# Mutating a minibinder against LigF

The target is protein LigF from a BD1-7 clade bacterium.

Target sequence: MIKIYGVCPSPFVRKALVCAELKGLAYERIDIMPGKIPDDFKAISPLGKIPAITDGDFTISDSSVICDYFEEKYPQVATAPSNPEDKARARWLEEFADTKLAETASNIFFERILRGVMMGQEPNEERVTNIVDELLPERLDYLETILPASGFMFGDDLFTVDVALTTHLINASYAGYTLDSSRWPVTAAYYNRVIEHPALQKRFDEEVAMMGAKPKAA

Starting binder sequence: DENKEIIKAIKSTLRAMGPDNVDKMEEFLKEALEKYDFTDEEKKELEKFFRLLVVFYAMMLSGK

Structure prediction before any mutation:
Amino acid sequence: MIKIYGVCPSPFVRKALVCAELKGLAYERIDIMPGKIPDDFKAISPLGKIPAITDGDFTISDSSVICDYFEEKYPQVATAPSNPEDKARARWLEEFADTKLAETASNIFFERILRGVMMGQEPNEERVTNIVDELLPERLDYLETILPASGFMFGDDLFTVDVALTTHLINASYAGYTLDSSRWPVTAAYYNRVIEHPALQKRFDEEVAMMGAKPKAA
Amino acid sequence: DENKEIIKAIKSTLRAMGPDNVDKMEEFLKEALEKYDFTDEEKKELEKFFRLLVVFYAMMLSGK
Repeated sequence: MIKIYGVCPSPFVRKALVCAELKGLAYERIDIMPGKIPDDFKAISPLGKIPAITDGDFTISDSSVICDYFEEKYPQVATAPSNPEDKARARWLEEFADTKLAETASNIFFERILRGVMMGQEPNEERVTNIVDELLPERLDYLETILPASGFMFGDDLFTVDVALTTHLINASYAGYTLDSSRWPVTAAYYNRVIEHPALQKRFDEEVAMMGAKPKAA
Repeated sequence: DENKEIIKAIKSTLRAMGPDNVDKMEEFLKEALEKYDFTDEEKKELEKFFRLLVVFYAMMLSGK
């Protein structure tokens, strides 16, 4: 029995959940609350981070590591390319998303949504403006040059890397960010194809109760 | 209005309890919902706030 520890709308938990669901894995979701963390959670996730999984006696954390584990142990439905060059490219793009997209797009969600709810504080609008006007455009300019004009990054099937490349922009959209499709038409079209995929829509069905609306097409 | 200030005070109290006291937050919210004459919309607002607060504490554990 697979258990997946995390909460939505965490962008990294979304990546692990979609990976498991694309592979048709049966799993139990274990919501983590800081005041009610299971006694054994540090044994499962030594850094105290989500997502984390157990698969019988095996435990591992980090969303990319979890998806790699699922790919190796449950290969019947692929969620990553198999040849070395495409696999390396997919892993590189996932690292780019986990760092350069996470540190920009997800902080729009932090400033406009999380800070107010958790701390009762106003957004740092100077930080948000810097992200929206300076930092994120640089990353989107790059994506515009490398994303496919049709389908997904490595073909017609949604892979983990496609979720990684969009998951932080999904959270930014909950905070009111909208991709400028006139400046980044390829990225906007790609984003729209990913969010319209049934596996993503299933995540949004769960998330809408908290977030008020599903992500919209760009 | 009067409920608007009560709601603000309840939210402030929930934040002040902190992530180690989520079970106490739930008890506090249940008692507040019984004590004050809130509309259905006001109850939903407070329940949504509580769910968001708890989930967002958990999201602070989110990593790559």

All structures and binding outcomes here are computed predictions, and none has been measured in an experiment.

1. What does A58L, in the binder's third helix, do? Predicted affinity is about the same. Binder Ala58 rests against target Val7, and the larger leucine also reaches target Ile32 and Pro34. The site appears to have room for it, but the added contact brings no clear benefit, so the starting sequence remains the working design.

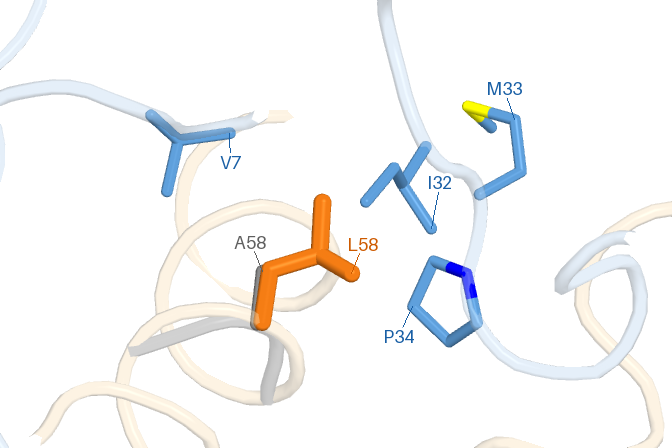
A58L beside target Val7, Ile32, Met33 and Pro34, with the old side chain gray, the new one orange and target residues blue. In every panel, a dashed line is a polar contact in that particular model; the text goes by what most predictions agree on, which may be fewer bonds.

2. How does P19E, in a binder loop, fare? The modelled interaction is essentially unchanged. Binder Pro19 lies against target Pro34 and makes a backbone hydrogen bond with target Gly35, whereas glutamate only grazes them. These contacts seem to contribute little, and the mutation is not kept.

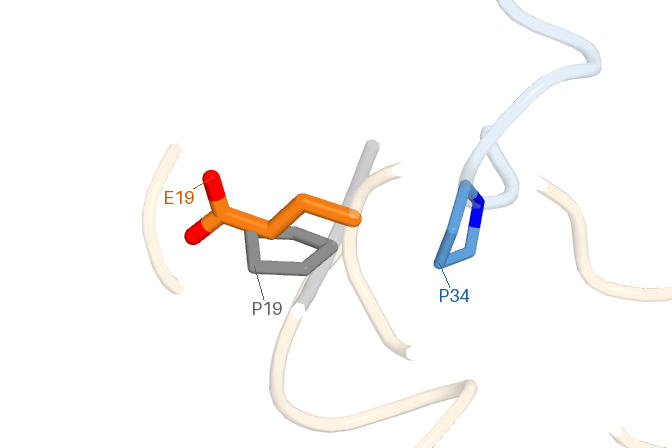
P19E next to target Pro34.

3. What happens when K48H, in the third helix, is paired with K64P at the binder's C-terminus? This mutant is more likely to bind, by the model, and becomes the working design. Binder His48 settles against target Met210, which lysine only brushed. Binder Pro64 retains contact with target Phe12 and Asp98 but gives up the lysine's salt bridges to target Asp62 and Glu95. Better packing at 48 or a stiffer tail could account for the gain, and neither mutation can be credited alone.

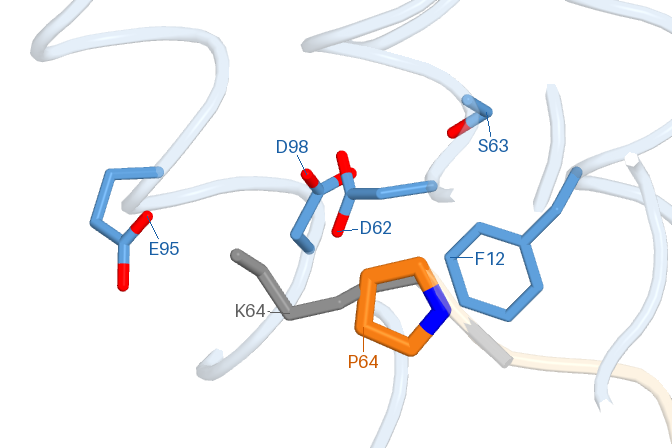
K64P among target Phe12, Asp62, Ser63, Glu95 and Asp98.

4. What follows from combining L53E and P64M? Predicted affinity is far lower, and both are discarded. Binder Leu53 had touched target Val117 and Met118, and binder Pro64 target Phe12 and Asp98. The mutant cannot be placed reliably on the target, so its contacts are unknown. A charge facing that nonpolar valine and methionine is a plausible cost, though losing the proline may also matter.

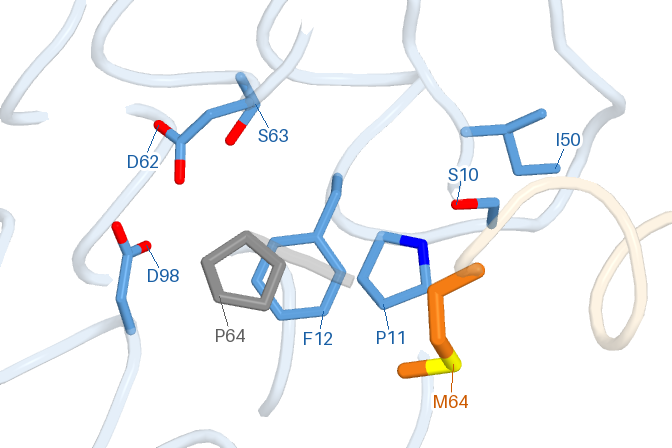
P64M, laid onto the earlier design's pose, with target Ser10, Pro11, Phe12, Ile50, Asp62, Ser63 and Asp98.

5. How does the design respond to L52Y with L61V, both in the third helix? The modelled interaction gets much weaker, so the leucines stay. Binder Tyr52 still touches target Met210 and adds a hydrogen bond to its backbone, but loses the leucine's contact with target Val117. Binder Phe49 leaves Val117 too, and binder Arg15 loses its bond to target Gly116. Binder Val61 preserves the backbone bond to target Ile50. The bulky tyrosine may unsettle its neighbours, but valine also suits helices poorly, and the effects cannot be separated.

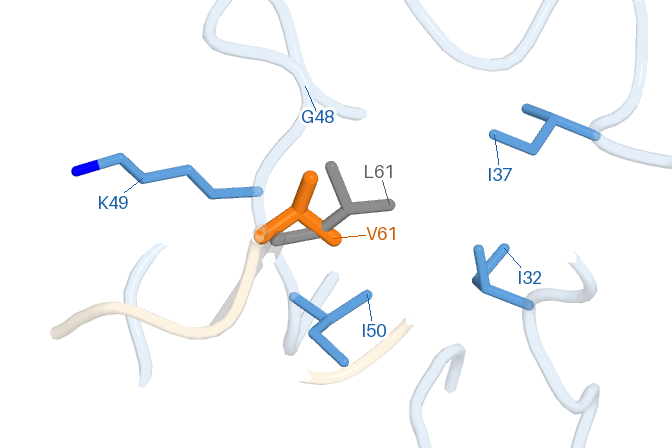
L61V with target Ile32, Ile37, Gly48, Lys49 and Ile50.

6. What about L61G alone? The model makes this mutant less likely to bind, and Leu61 is retained. The backbone bond to target Ile50 survives, as it needs no side chain, yet binder Pro19 and Val55 lose touch with target Pro34 and Met33, respectively. Glycine's flexibility may loosen the end of the helix.

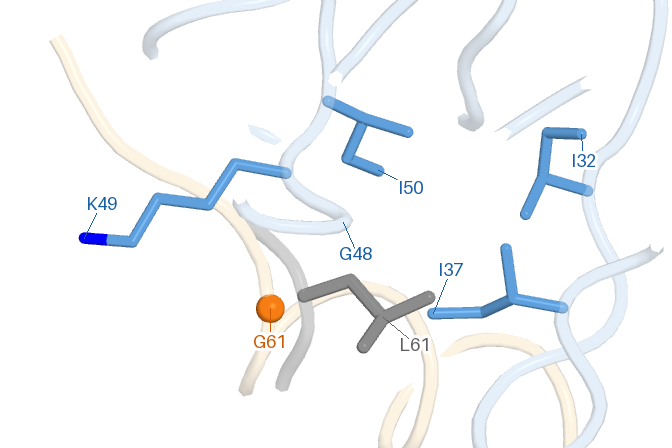
L61G near target Ile32, Ile37, Gly48, Lys49 and Ile50.

7. What is the effect of F56S, within the third helix? Predicted affinity is higher, and Ser56 enters the working design. Binder Phe56 had contacted target Phe109, Ile113, Leu114, Val117 and Met118, of which serine keeps only Met118. Elsewhere, binder Arg51 comes to rest on target Met210. The contacts do not readily explain the gain, although the ring may have been too bulky for the helix to sit comfortably.

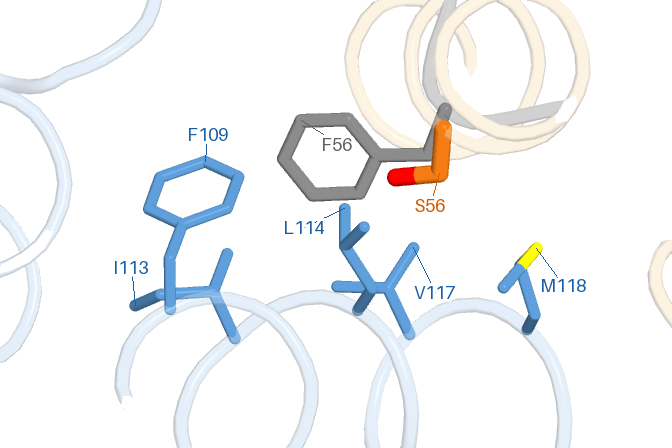
F56S facing target Phe109, Ile113, Leu114, Val117 and Met118.

8. One helical turn further on, what does M60E do? It weakens the modelled interaction and is dropped. Binder Met60 lies against target Phe110 and Met118, while glutamate holds only Met118. A flexible nonpolar side chain probably suits this greasy surface better than a carboxylate, which prefers water.

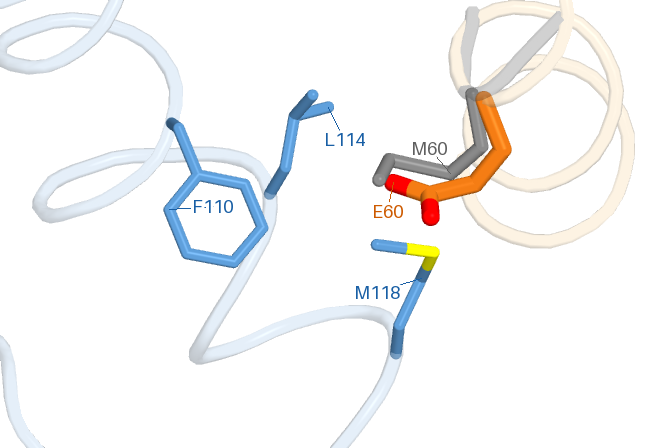
M60E beside target Phe110 and Met118.

9. How does R15H, in the binder's first helix, turn out? The mutant is far less likely to bind, by the model, and is set aside. Binder Arg15 hydrogen-bonds to the backbone of target Gly116 and Val117 and lies along target Met118, Met119 and Gly120. Histidine keeps just the bond to Val117, and binder Phe49 slips off that residue. Histidine seems too short to replace arginine's reach.

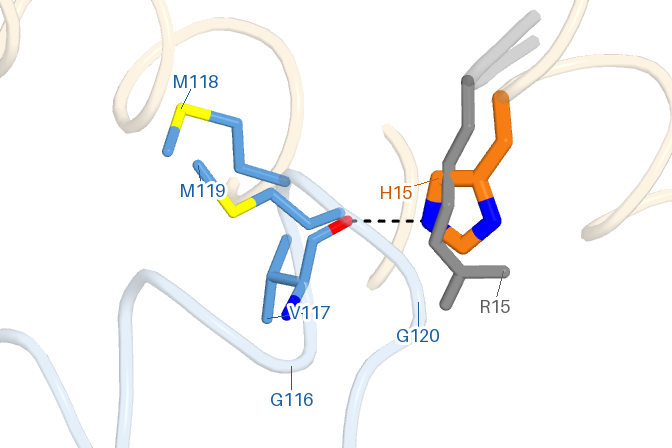
R15H with target Gly116, Val117, Met118, Met119 and Gly120.

10. And R15F at the same position? Predicted affinity is again far lower than the working design's, so Arg15 stays. Phenylalanine covers target Val117 through Gly120, but its ring cannot make arginine's hydrogen bonds, and binder Phe49, Leu52 and Leu53 each lose some packing. Together with the histidine mutant, this suggests that the site needs backbone bonding and packing from the same side chain.

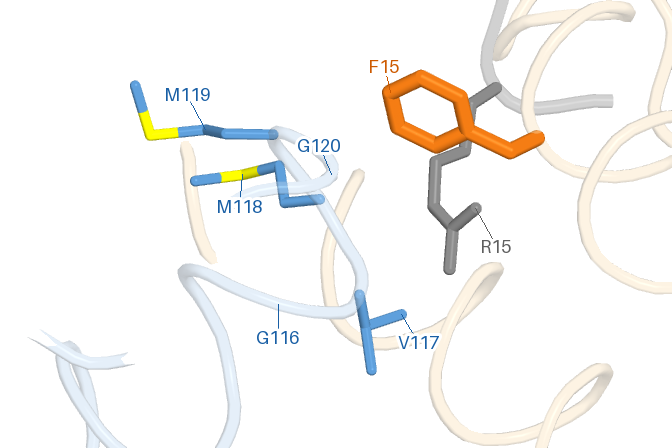
R15F with target Gly116, Val117, Met118, Met119 and Gly120.

11. What comes of placing F49D and L52R in the third helix? The modelled interaction gets weaker, and neither is carried forward. Binder Phe49 and Leu52 both touched target Val117. Now Asp49 has no stable partner on the target, and Arg52 engages only target Met210, by packing and a bond to its backbone. A salt bridge appears between binder Glu26 and target Lys36, but the new contacts apparently fail to repay the loss of nonpolar cover on Val117.

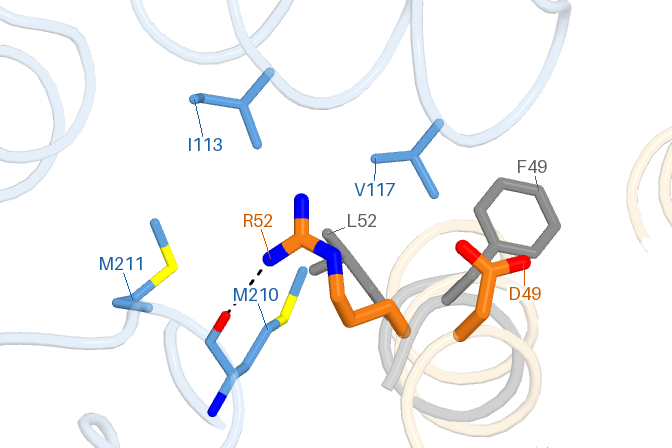
L52R and F49D with target Ile113, Val117, Met210 and Met211.

12. What does P64V do to the binder's tail? It lowers predicted affinity, so proline remains. Binder Val64 touches target Asp62 in place of target Phe12 and Asp98. This single mutation shows that position 64 matters in the model, perhaps because proline's rigid ring holds the tail against the aromatic Phe12.

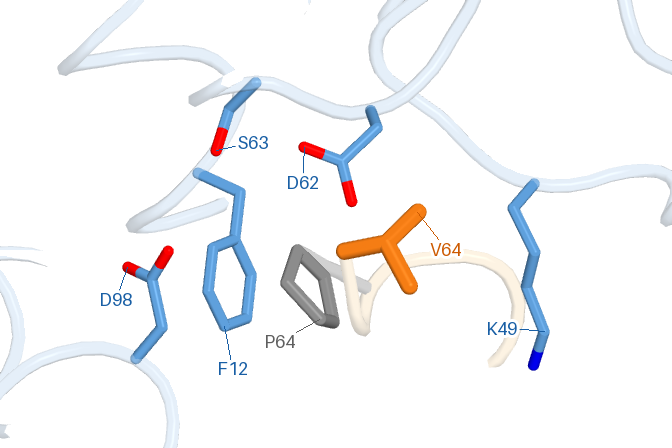
P64V among target Phe12, Lys49, Asp62, Ser63 and Asp98.

13. How does V54L, in the third helix, compare? The modelled interaction gets stronger, and the working design takes Leu54. Valine touched target Met33, while leucine spans both Met33 and Pro34, and binder Val22 gains contact with target Gly35. The longer side chain probably fits this nonpolar patch more fully, and leucine also favors a helix.

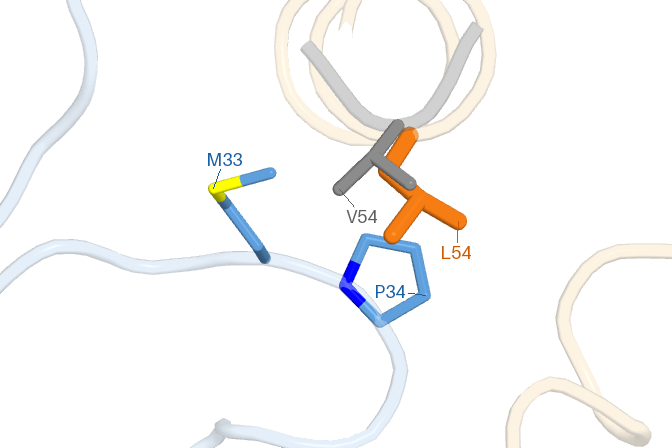
V54L against target Met33 and Pro34.

14. What changes with R51S, a turn earlier? The mutant is about as likely to bind, by the model, and is not adopted. In the working design, binder Arg51 now only skims target Met33 and Met210, and serine skims Met210 alone. There seems to be little interaction to lose here.

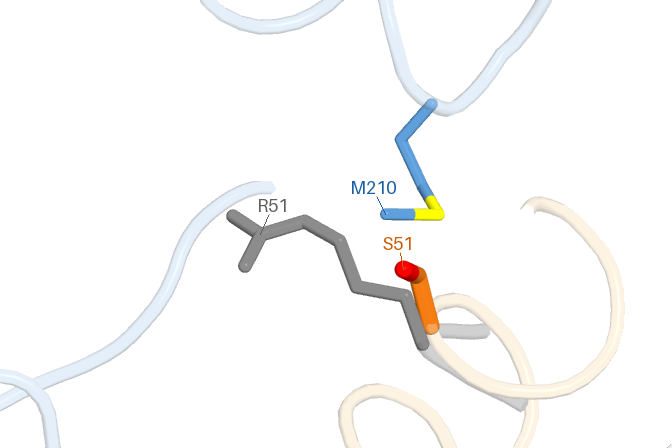
R51S near target Met210.

15. What if H48K and P64K restore the original lysines? Predicted affinity is lower, so His48 and Pro64 stay. Binder Lys48 hardly reaches target Met210, where histidine made firm contact. Binder Lys64 keeps the proline's contacts and regains salt bridges to target Asp62 and Glu95. Those bridges evidently do not outweigh the cost of the paired change, whose share at each position remains unknown.

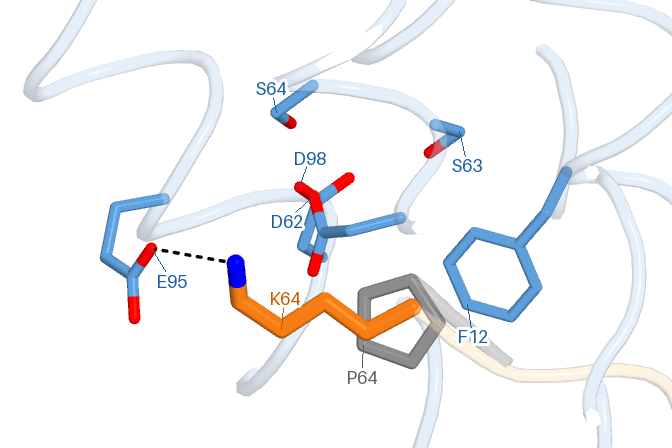
P64K with target Phe12, Asp62, Ser63, Ser64, Glu95 and Asp98.

16. What does F49K do by itself? By the model, binding becomes less likely, and Phe49 is kept. The ring had rested on target Val117, but lysine finds no lasting contact, and binder Arg15 loses its hydrogen bond to target Gly116. Phe49 may both cover the valine and help keep the arginine in position.

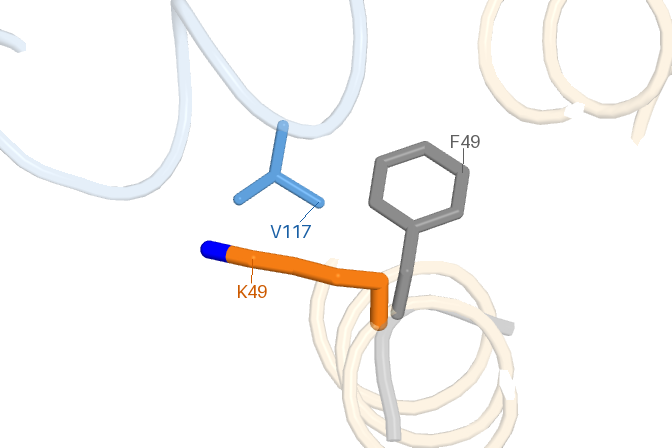
F49K beside target Val117.

The best design overall carries K48H, V54L, F56S and K64P. Its predicted affinity is far higher than that of the starting binder, and its interface is modelled with confidence.

Final binder sequence: DENKEIIKAIKSTLRAMGPDNVDKMEEFLKEALEKYDFTDEEKKELEHFFRLLLVSYAMMLSGP

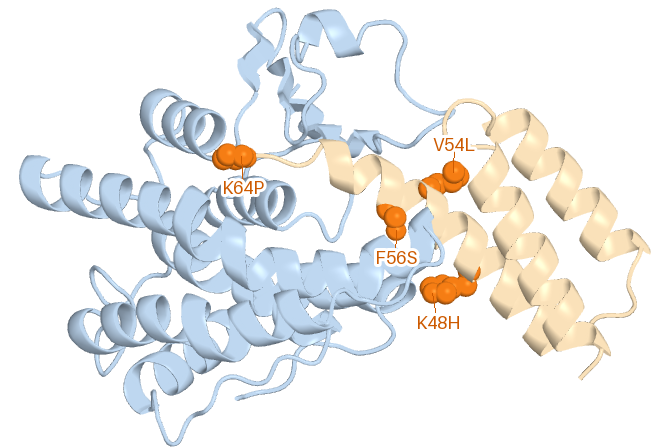
The whole final complex, with the target pale blue, the binder pale orange and side chains that differ from the start as orange spheres.

The predictions favor a binder that grips the target from Gly116 to Gly120. Arginine at binder position 15 supplies hydrogen bonds and packing there, while nonpolar Phe49, Leu52, Leu53 and Met60 cover target Val117 and Met118. The evidence is direct for positions 15, 49 and 60, but comes only from paired mutations for 52 and 53. Along the same helix, the model prefers small serine to phenylalanine at 56, leucine to valine at 54 against target Met33 and Pro34, and leucine to glycine at 61, whose backbone bonds to target Ile50. It also favors proline at 64 against target Phe12 and Asp98, together with histidine at 48 on target Met210, though that histidine is never tested alone.

The predictions argue against replacing binder Arg15 with a ring, putting charges on the face that meets target Val117 and Met118, or placing glycine at the end of the third helix. Binder positions 19, 51 and 58 tolerate the mutations tried, and added contacts or salt bridges do not by themselves ensure higher predicted affinity.